Residue changes in a nanobody designed against a HicA family toxin

The target was a type II toxin-antitoxin system HicA family toxin from Desulfosarcina.

Target sequence: MLSTKWFSPTVKPVRRCRSETLSSSNCPLRSSMSVKRRDLVRYMEQHDFYLLREGANHAIYTNGTKIIPVKRHRQFDRITANELCKQAGIKPKF

Starting nanobody, numbered sequentially along the chain: QVQLVESGGGLVQAGGSLRLSCAASGYTDSISVMGWYRQAPGKERELVAGIATSNGNAYYADSVKGRFTISRDNAKNTVYLQMNSLKPEDTAVYYCAAYDRRRRRWDYWGQGTQVTVSS

Modelled complex:
Amino acid sequence: MLSTKWFSPTVKPVRRCRSETLSSSNCPLRSSMSVKRRDLVRYMEQHDFYLLREGANHAIYTNGTKIIPVKRHRQFDRITANELCKQAGIKPKF
Amino acid sequence: QVQLVESGGGLVQAGGSLRLSCAASGYTDSISVMGWYRQAPGKERELVAGIATSNGNAYYADSVKGRFTISRDNAKNTVYLQMNSLKPEDTAVYYCAAYDRRRRRWDYWGQGTQVTVSS
Repeated sequence: MLSTKWFSPTVKPVRRCRSETLSSSNCPLRSSMSVKRRDLVRYMEQHDFYLLREGANHAIYTNGTKIIPVKRHRQFDRITANELCKQAGIKPKF
Repeated sequence: QVQLVESGGGLVQAGGSLRLSCAASGYTDSISVMGWYRQAPGKERELVAGIATSNGNAYYADSVKGRFTISRDNAKNTVYLQMNSLKPEDTAVYYCAAYDRRRRRWDYWGQGTQVTVSS
């Protein structure tokens, strides 16, 4: 019978964050620096952006006045996602 | 269930004008943009103009800015493309399309209407 103790090291990450532990070092969601592409795009679409065209390396979004290329990565770091929001003229929230 | 029906295509001399209409029927509250795509033989489909349902903001491709105007009649659920100063390069099948914000794509398409501009 396989035991997980030597295949899976016993050191476990902190399982959850609580509101009283607001330091990023005490609440390291692996995704706190990572934003899913679909969440970024949904936020842009809430602000009247829509897909203009697909490309091999990026998709181009517009709201009629701004043109925002969004790379085809499945995830973005938080800084990159917020810079895209600034380029789009919408409040960074990631 | 959403249906888009284009009309107004045809043959026109260079420098002329046409007005395309797109009558929409059916409903979904997730449609955020109505627009016009075109596709010339051997080329990829391109968005020519779009109009946001929320505020009426319009997008135009660079190749048509100043010549084409998109507009909307909310009472008739109809979107128009006024095409002025037509060029042979504008020859294409024009498709009405609607962007579904929930699906994050242009999910609804008309059958297309041919526009041919002769020199």

All structures and all shifts in binding were predicted by computation, and none was confirmed by measurement.

The first round applied V33I/G50L/Y59F to the starting nanobody, the initial template. V33 in CDR1 had rested against target Y50, while in CDR2, G50 had grazed that tyrosine and Y59 had packed against target L52 and T62. By the model's reckoning, the variant was a far weaker binder than the template. It could not be placed reliably on the target. Leucine may have crowded the space left by glycine, but the three effects could not be separated.

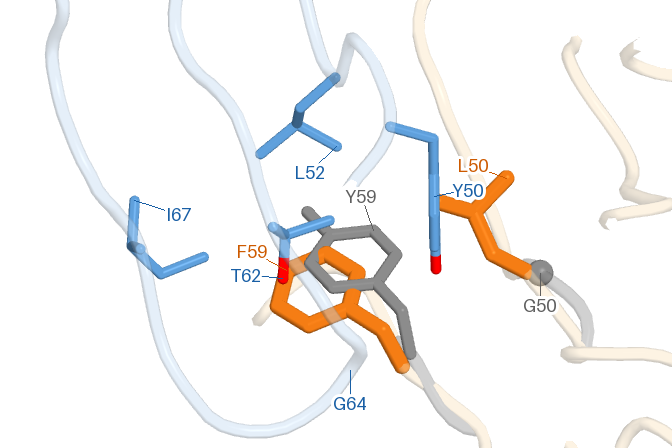
Y59F and G50L laid onto the earlier pose near target Y50, L52 and T62, with old side chains in gray, new ones in orange and target residues in blue. Each close-up shows one of several predicted models, with close polar atoms joined by dashes; the text counts only contacts that most of the models share.

The second round tested N55R/Y59F/Y99W. Besides the CDR2 tyrosine, this altered N55 in the same loop, which had brushed target D48, and Y99 in CDR3, which had hydrogen-bonded to target E45 and lain against E45, Y50 and L51. Under these changes, the predicted interface became much weaker. No dependable pose emerged. Tryptophan lacks the hydroxyl of Y99 and needs more room, a plausible cost, although either companion could have contributed.

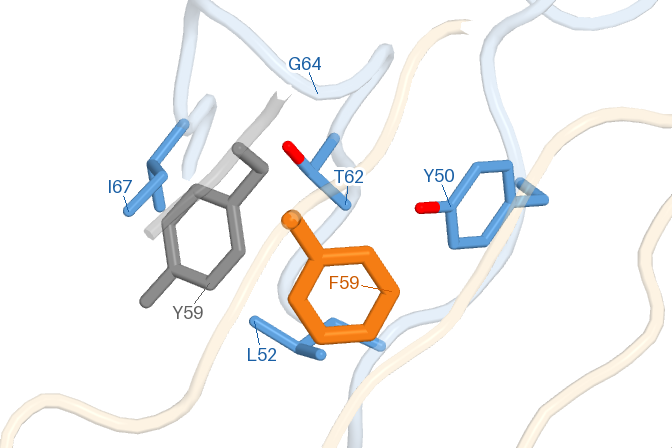
The binder's Y59F beside target Y50, L52 and T62.

In the third round, Y59E alone replaced the ring that had covered target L52 and T62. This rendered the modelled binder far less sticky toward the target. Its position became uncertain, probably because a carboxylate is costly to bury against leucine and offers no broad packing surface.

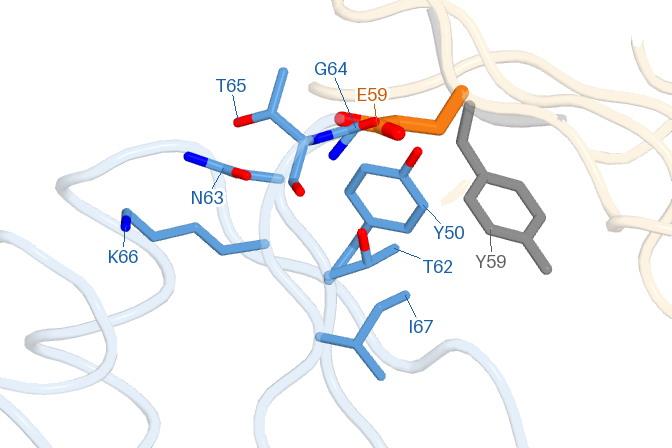
Y59E laid onto the earlier pose, near target Y50, T62 and G64.

The fourth round introduced V33K at the CDR1 valine adjoining target Y50. With this change, the computed affinity fell sharply. No convincing complex was obtained, suggesting that a long, charged side chain fitted poorly against the target's aromatic ring.

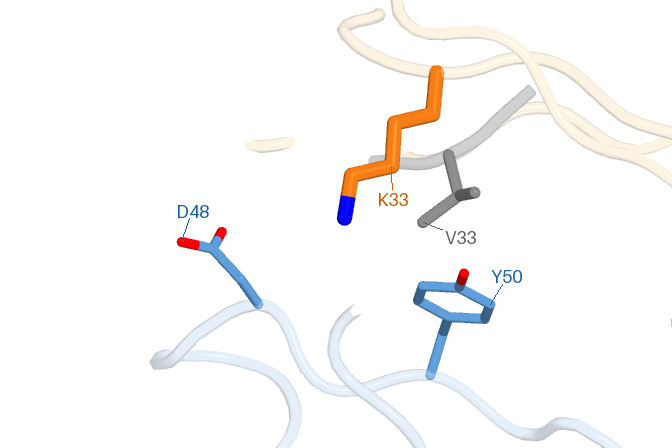
The binder's V33K with target D48 and Y50.

The fifth round made A58P in CDR2, where alanine had only skimmed target G64. The prediction classed the change as affinity-neutral. Proline kept that marginal contact, while the pose shifted and binder Y59 came to rest against G64 as well. The rearrangement brought no evident benefit, and the starting design remained the template.

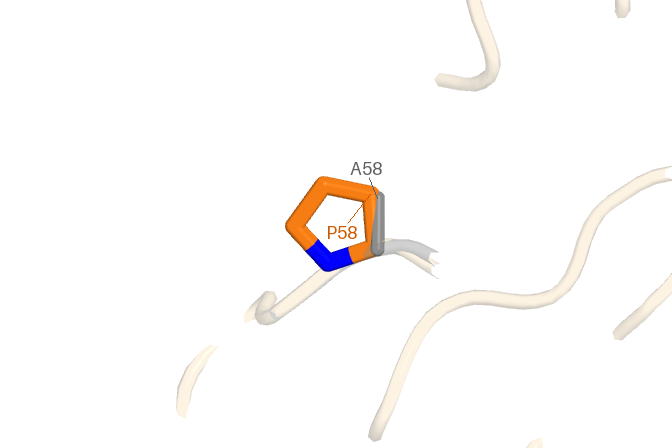
A58P, with the old binder laid onto the new pose and no target residue near enough to be drawn.

The sixth round tested R104G in CDR3. The arginine had packed against target V41 and E45, but had also lain close to the positive charges of target R38 and R42. With R104G, the modelled complex seemed more tightly bound, and the variant became the template. Glycine retained only a faint contact with E45. Relief of charge repulsion probably outweighed the lost packing.

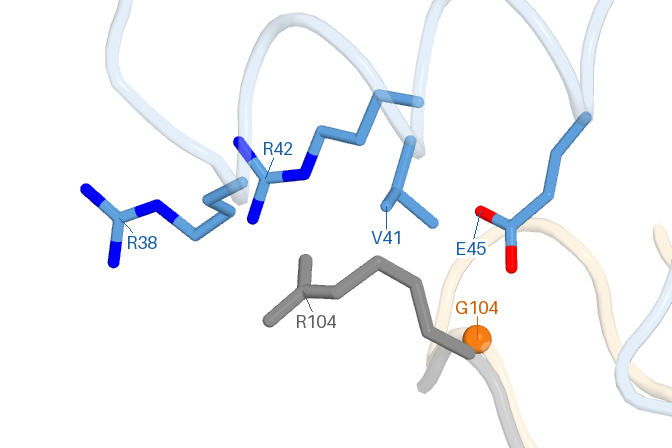
The binder's R104G with target R38, V41, R42 and E45.

In the seventh round, V33A shortened the CDR1 side chain that lay against target Y50. The model rated this variant about as good a binder as the template, and it was not kept. Alanine still reached Y50, and binder N55 gained a hydrogen bond to target D48. A methyl group therefore appeared sufficient here.

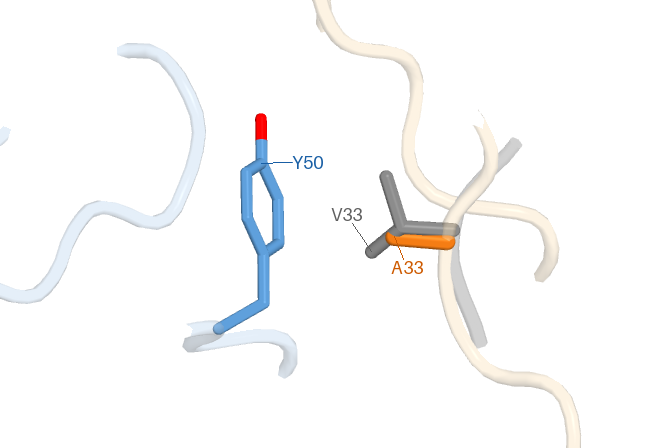
The binder's V33A beside target Y50.

The eighth round combined S54G/N57L/Y99T. In CDR2, S54 had hydrogen-bonded to target D48 and N57 had grazed target N63. Y99 had packed against target E45, Y50 and L51, with hydrogen bonds to E45 and the L51 backbone. Under this combination, the interface was predicted to be far weaker. No trustworthy pose remained. Threonine was probably too short to replace the tyrosine, though the loss of two polar CDR2 side chains may also have mattered.

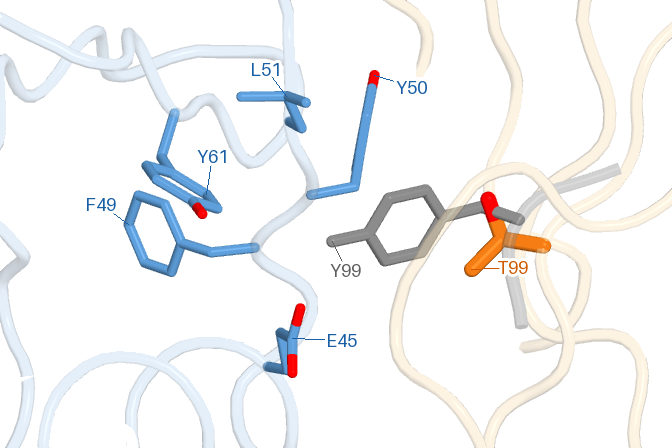
Y99T laid onto the earlier pose, near target E45, Y50 and L51.

The ninth round introduced A52T/S54R/D107A. Neither A52 in CDR2 nor D107 in CDR3 had touched the target consistently, whereas S54 had held its hydrogen bond to target D48. The changes made the binder stickier in the prediction, and all three entered the template. T52 now packed against target Y50, and R54 lay along D48 and formed a salt bridge with it. A107 still made no steady contact. The added packing and charge pairing were likely explanations, but no change was tested alone.

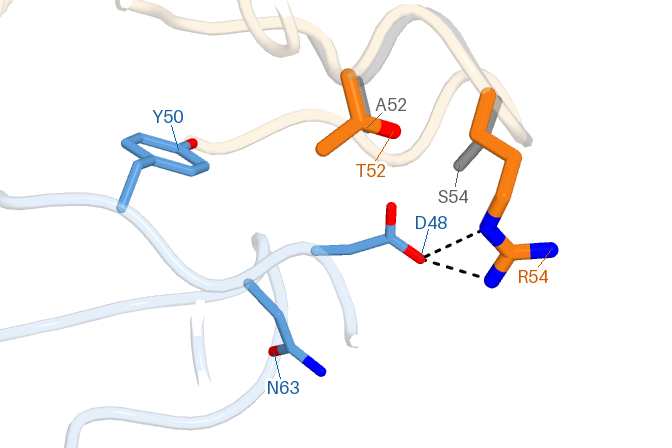
The binder's S54R and A52T with target D48, Y50 and N63.

The tenth round applied V33A to this new template, in which valine still rested on target Y50. The predicted affinity rose, and the change was carried forward. Alanine again kept the Y50 contact, so the contacts did not explain why a previously neutral change now helped. Possibly the smaller residue fitted better once binder T52 shared the same target ring.

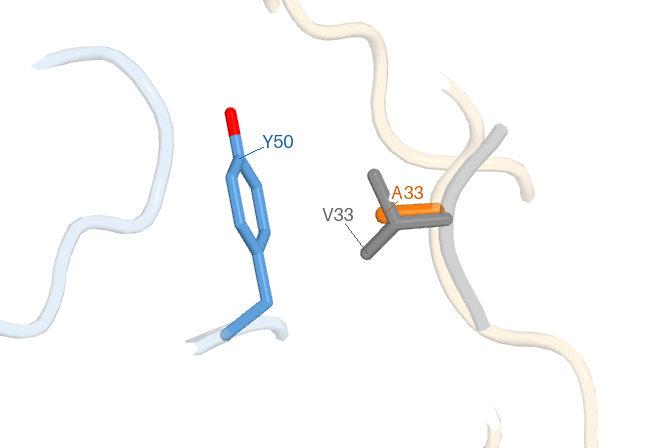
V33A in the binder, shown with target Y50.

The eleventh round made G50L/T52D/Y59L, all in CDR2. G50 had skimmed target Y50, T52 had packed against it, and Y59 had covered target L52 and T62. The prediction marked the set as strongly affinity-reducing. The binder could not be positioned with confidence. Added bulk at position 50, a negative charge near target D48 and loss of the ring at position 59 were all possible causes.

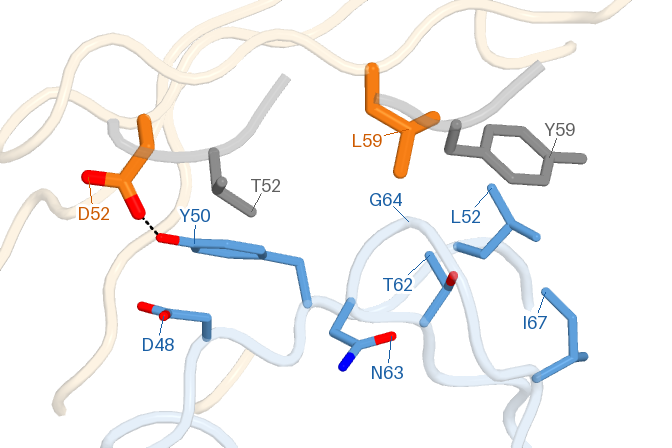
The binder's Y59L and T52D with target D48, Y50, L52 and T62.

The twelfth round tested R101H at a CDR3 arginine that by then only brushed target E45. With R101H, the computed complex seemed more loosely bound, and arginine was retained. Histidine packed against E45 in a shifted pose, so closer contact was not in itself an advantage. Being mostly uncharged, it may have given up a longer-range attraction to the glutamate.

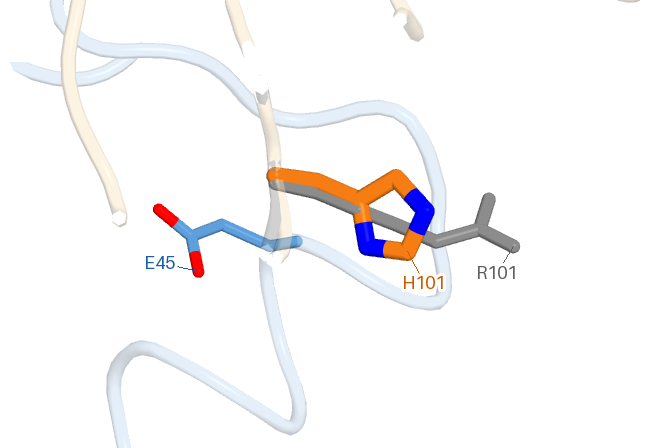
The binder's R101H beside target E45.

The thirteenth round altered CDR3 with Y99V/R101S/G104V. Y99 had hydrogen-bonded to target E45 and packed against E45, Y50 and L51, while R101 and G104 had merely grazed E45. In the model's estimate, this variant bound far more weakly than the template. It yielded no reliable pose. Valine could supply neither the reach nor the hydroxyl of tyrosine, a likely cause, although the accompanying changes prevented a firm attribution.

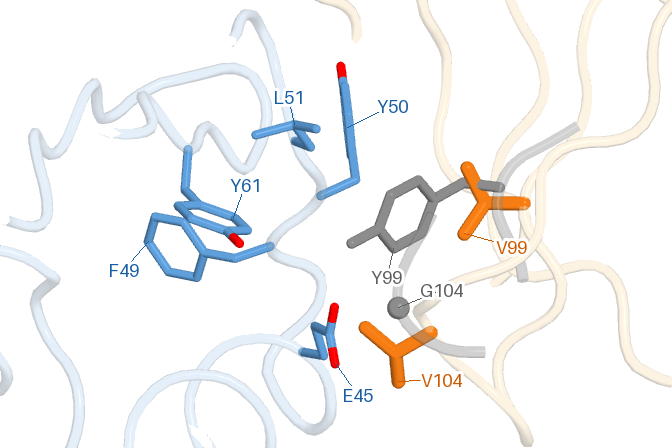
Y99V and G104V laid onto the earlier pose, near target E45, Y50 and L51.

In the fourteenth round, I51V trimmed a CDR2 residue in marginal contact with target Y50. Under I51V, the predicted interface became neither stronger nor weaker, and the template stood. Valine touched Y50 just as lightly, suggesting that the missing carbon had contributed little.

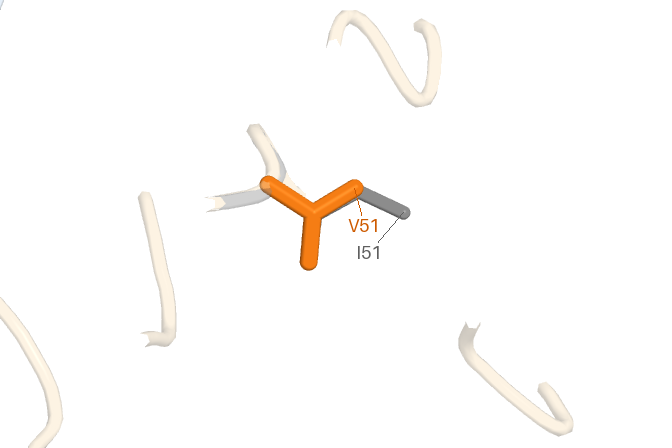
The binder's I51V, with no target residue near enough to be drawn.

The fifteenth round made Y59S, removing the CDR2 ring that lay over target L52 and T62. This left the binder much less sticky in the model. Serine hydrogen-bonded to target Y50, and the pose shifted, bringing binder T52 against target N63 and binder N57 against target G64. These contacts apparently could not replace the lost packing. Together with Y59E, the result pointed to a need for a large, probably aromatic, side chain.

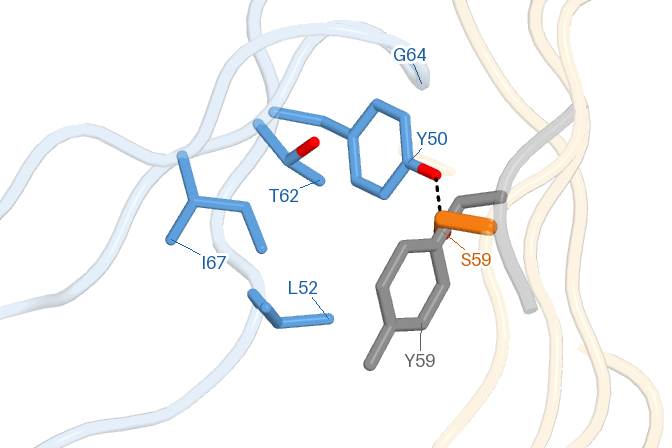
The binder's Y59S with target Y50, L52, T62 and G64.

The sixteenth round, G104R, restored the original arginine where glycine had scarcely reached target E45. With G104R, the expected affinity fell, and glycine stayed. Arginine packed against target R38 and E45, again placing its charge near that of R38. This reversal supported the repulsion inferred in the sixth round.

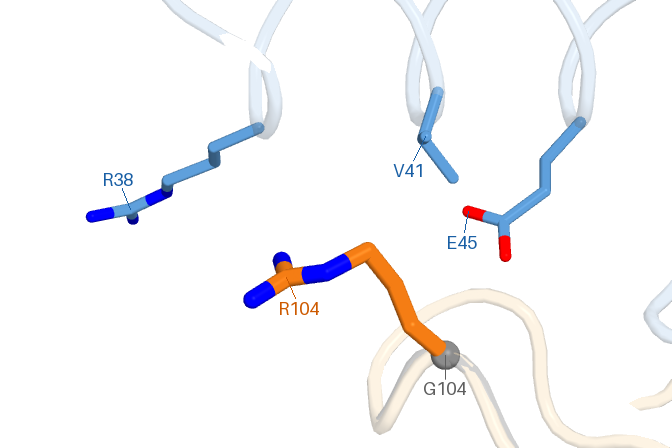
The binder's G104R with target R38, V41 and E45.

The seventeenth round introduced I51T at the CDR2 isoleucine that skirted target Y50. The change was computed to be affinity-neutral and was not adopted. Threonine made the same slight contact. As with valine, the side chain here seemed to matter little to the interface.

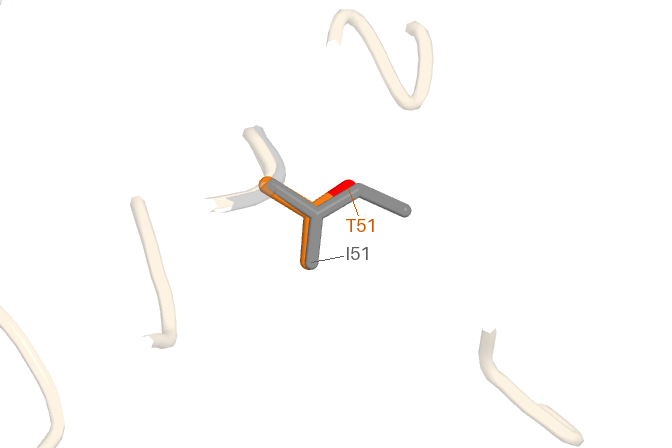
The binder's I51T, with no target residue close enough to be shown.

The best design overall carried V33A/A52T/S54R/R104G/D107A. It was predicted to bind far better than the starting nanobody, and its interface was modelled with confidence.

Final sequence: QVQLVESGGGLVQAGGSLRLSCAASGYTDSISAMGWYRQAPGKERELVAGITTRNGNAYYADSVKGRFTISRDNAKNTVYLQMNSLKPEDTAVYYCAAYDRRRGRWAYWGQGTQVTVSS

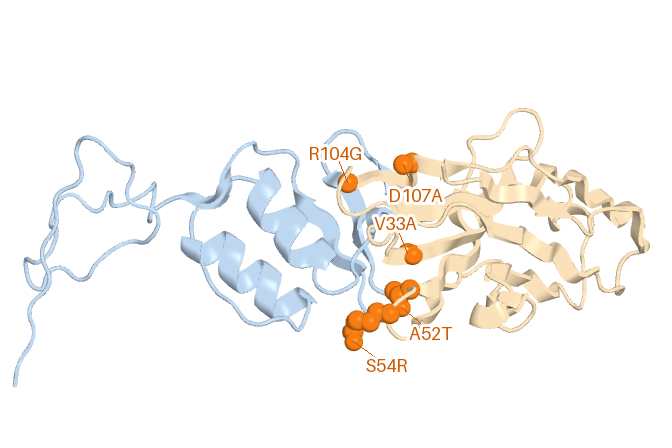
The whole final complex, with the target in pale blue, the binder in pale orange and side chains that differ from the start as orange spheres.

Taken together, the predictions favored a binder that surrounded Y50 on the target's strand with A33, T52, Y99 and W106. Binder Y99 also hydrogen-bonded to E45 on the target's helix, and W106 to the backbone of target L51. Alongside, framework L47 and CDR2 Y59 covered target L52, with Y59 extending to T62, and binder N57 hydrogen-bonded to the backbone of target N63. The preferred side chains were a small nonpolar one at position 33, glycine at 104, arginine over histidine at 101, and tyrosine at 59 and 99, although Y99 was never changed alone. Threonine at 52 and an arginine at 54 facing target D48 were favored as part of one combination, while position 51 tolerated smaller residues. The predictions argued against a long, charged residue at 33, a small polar or acidic residue at 59, and a positive charge at 104 beside target R38.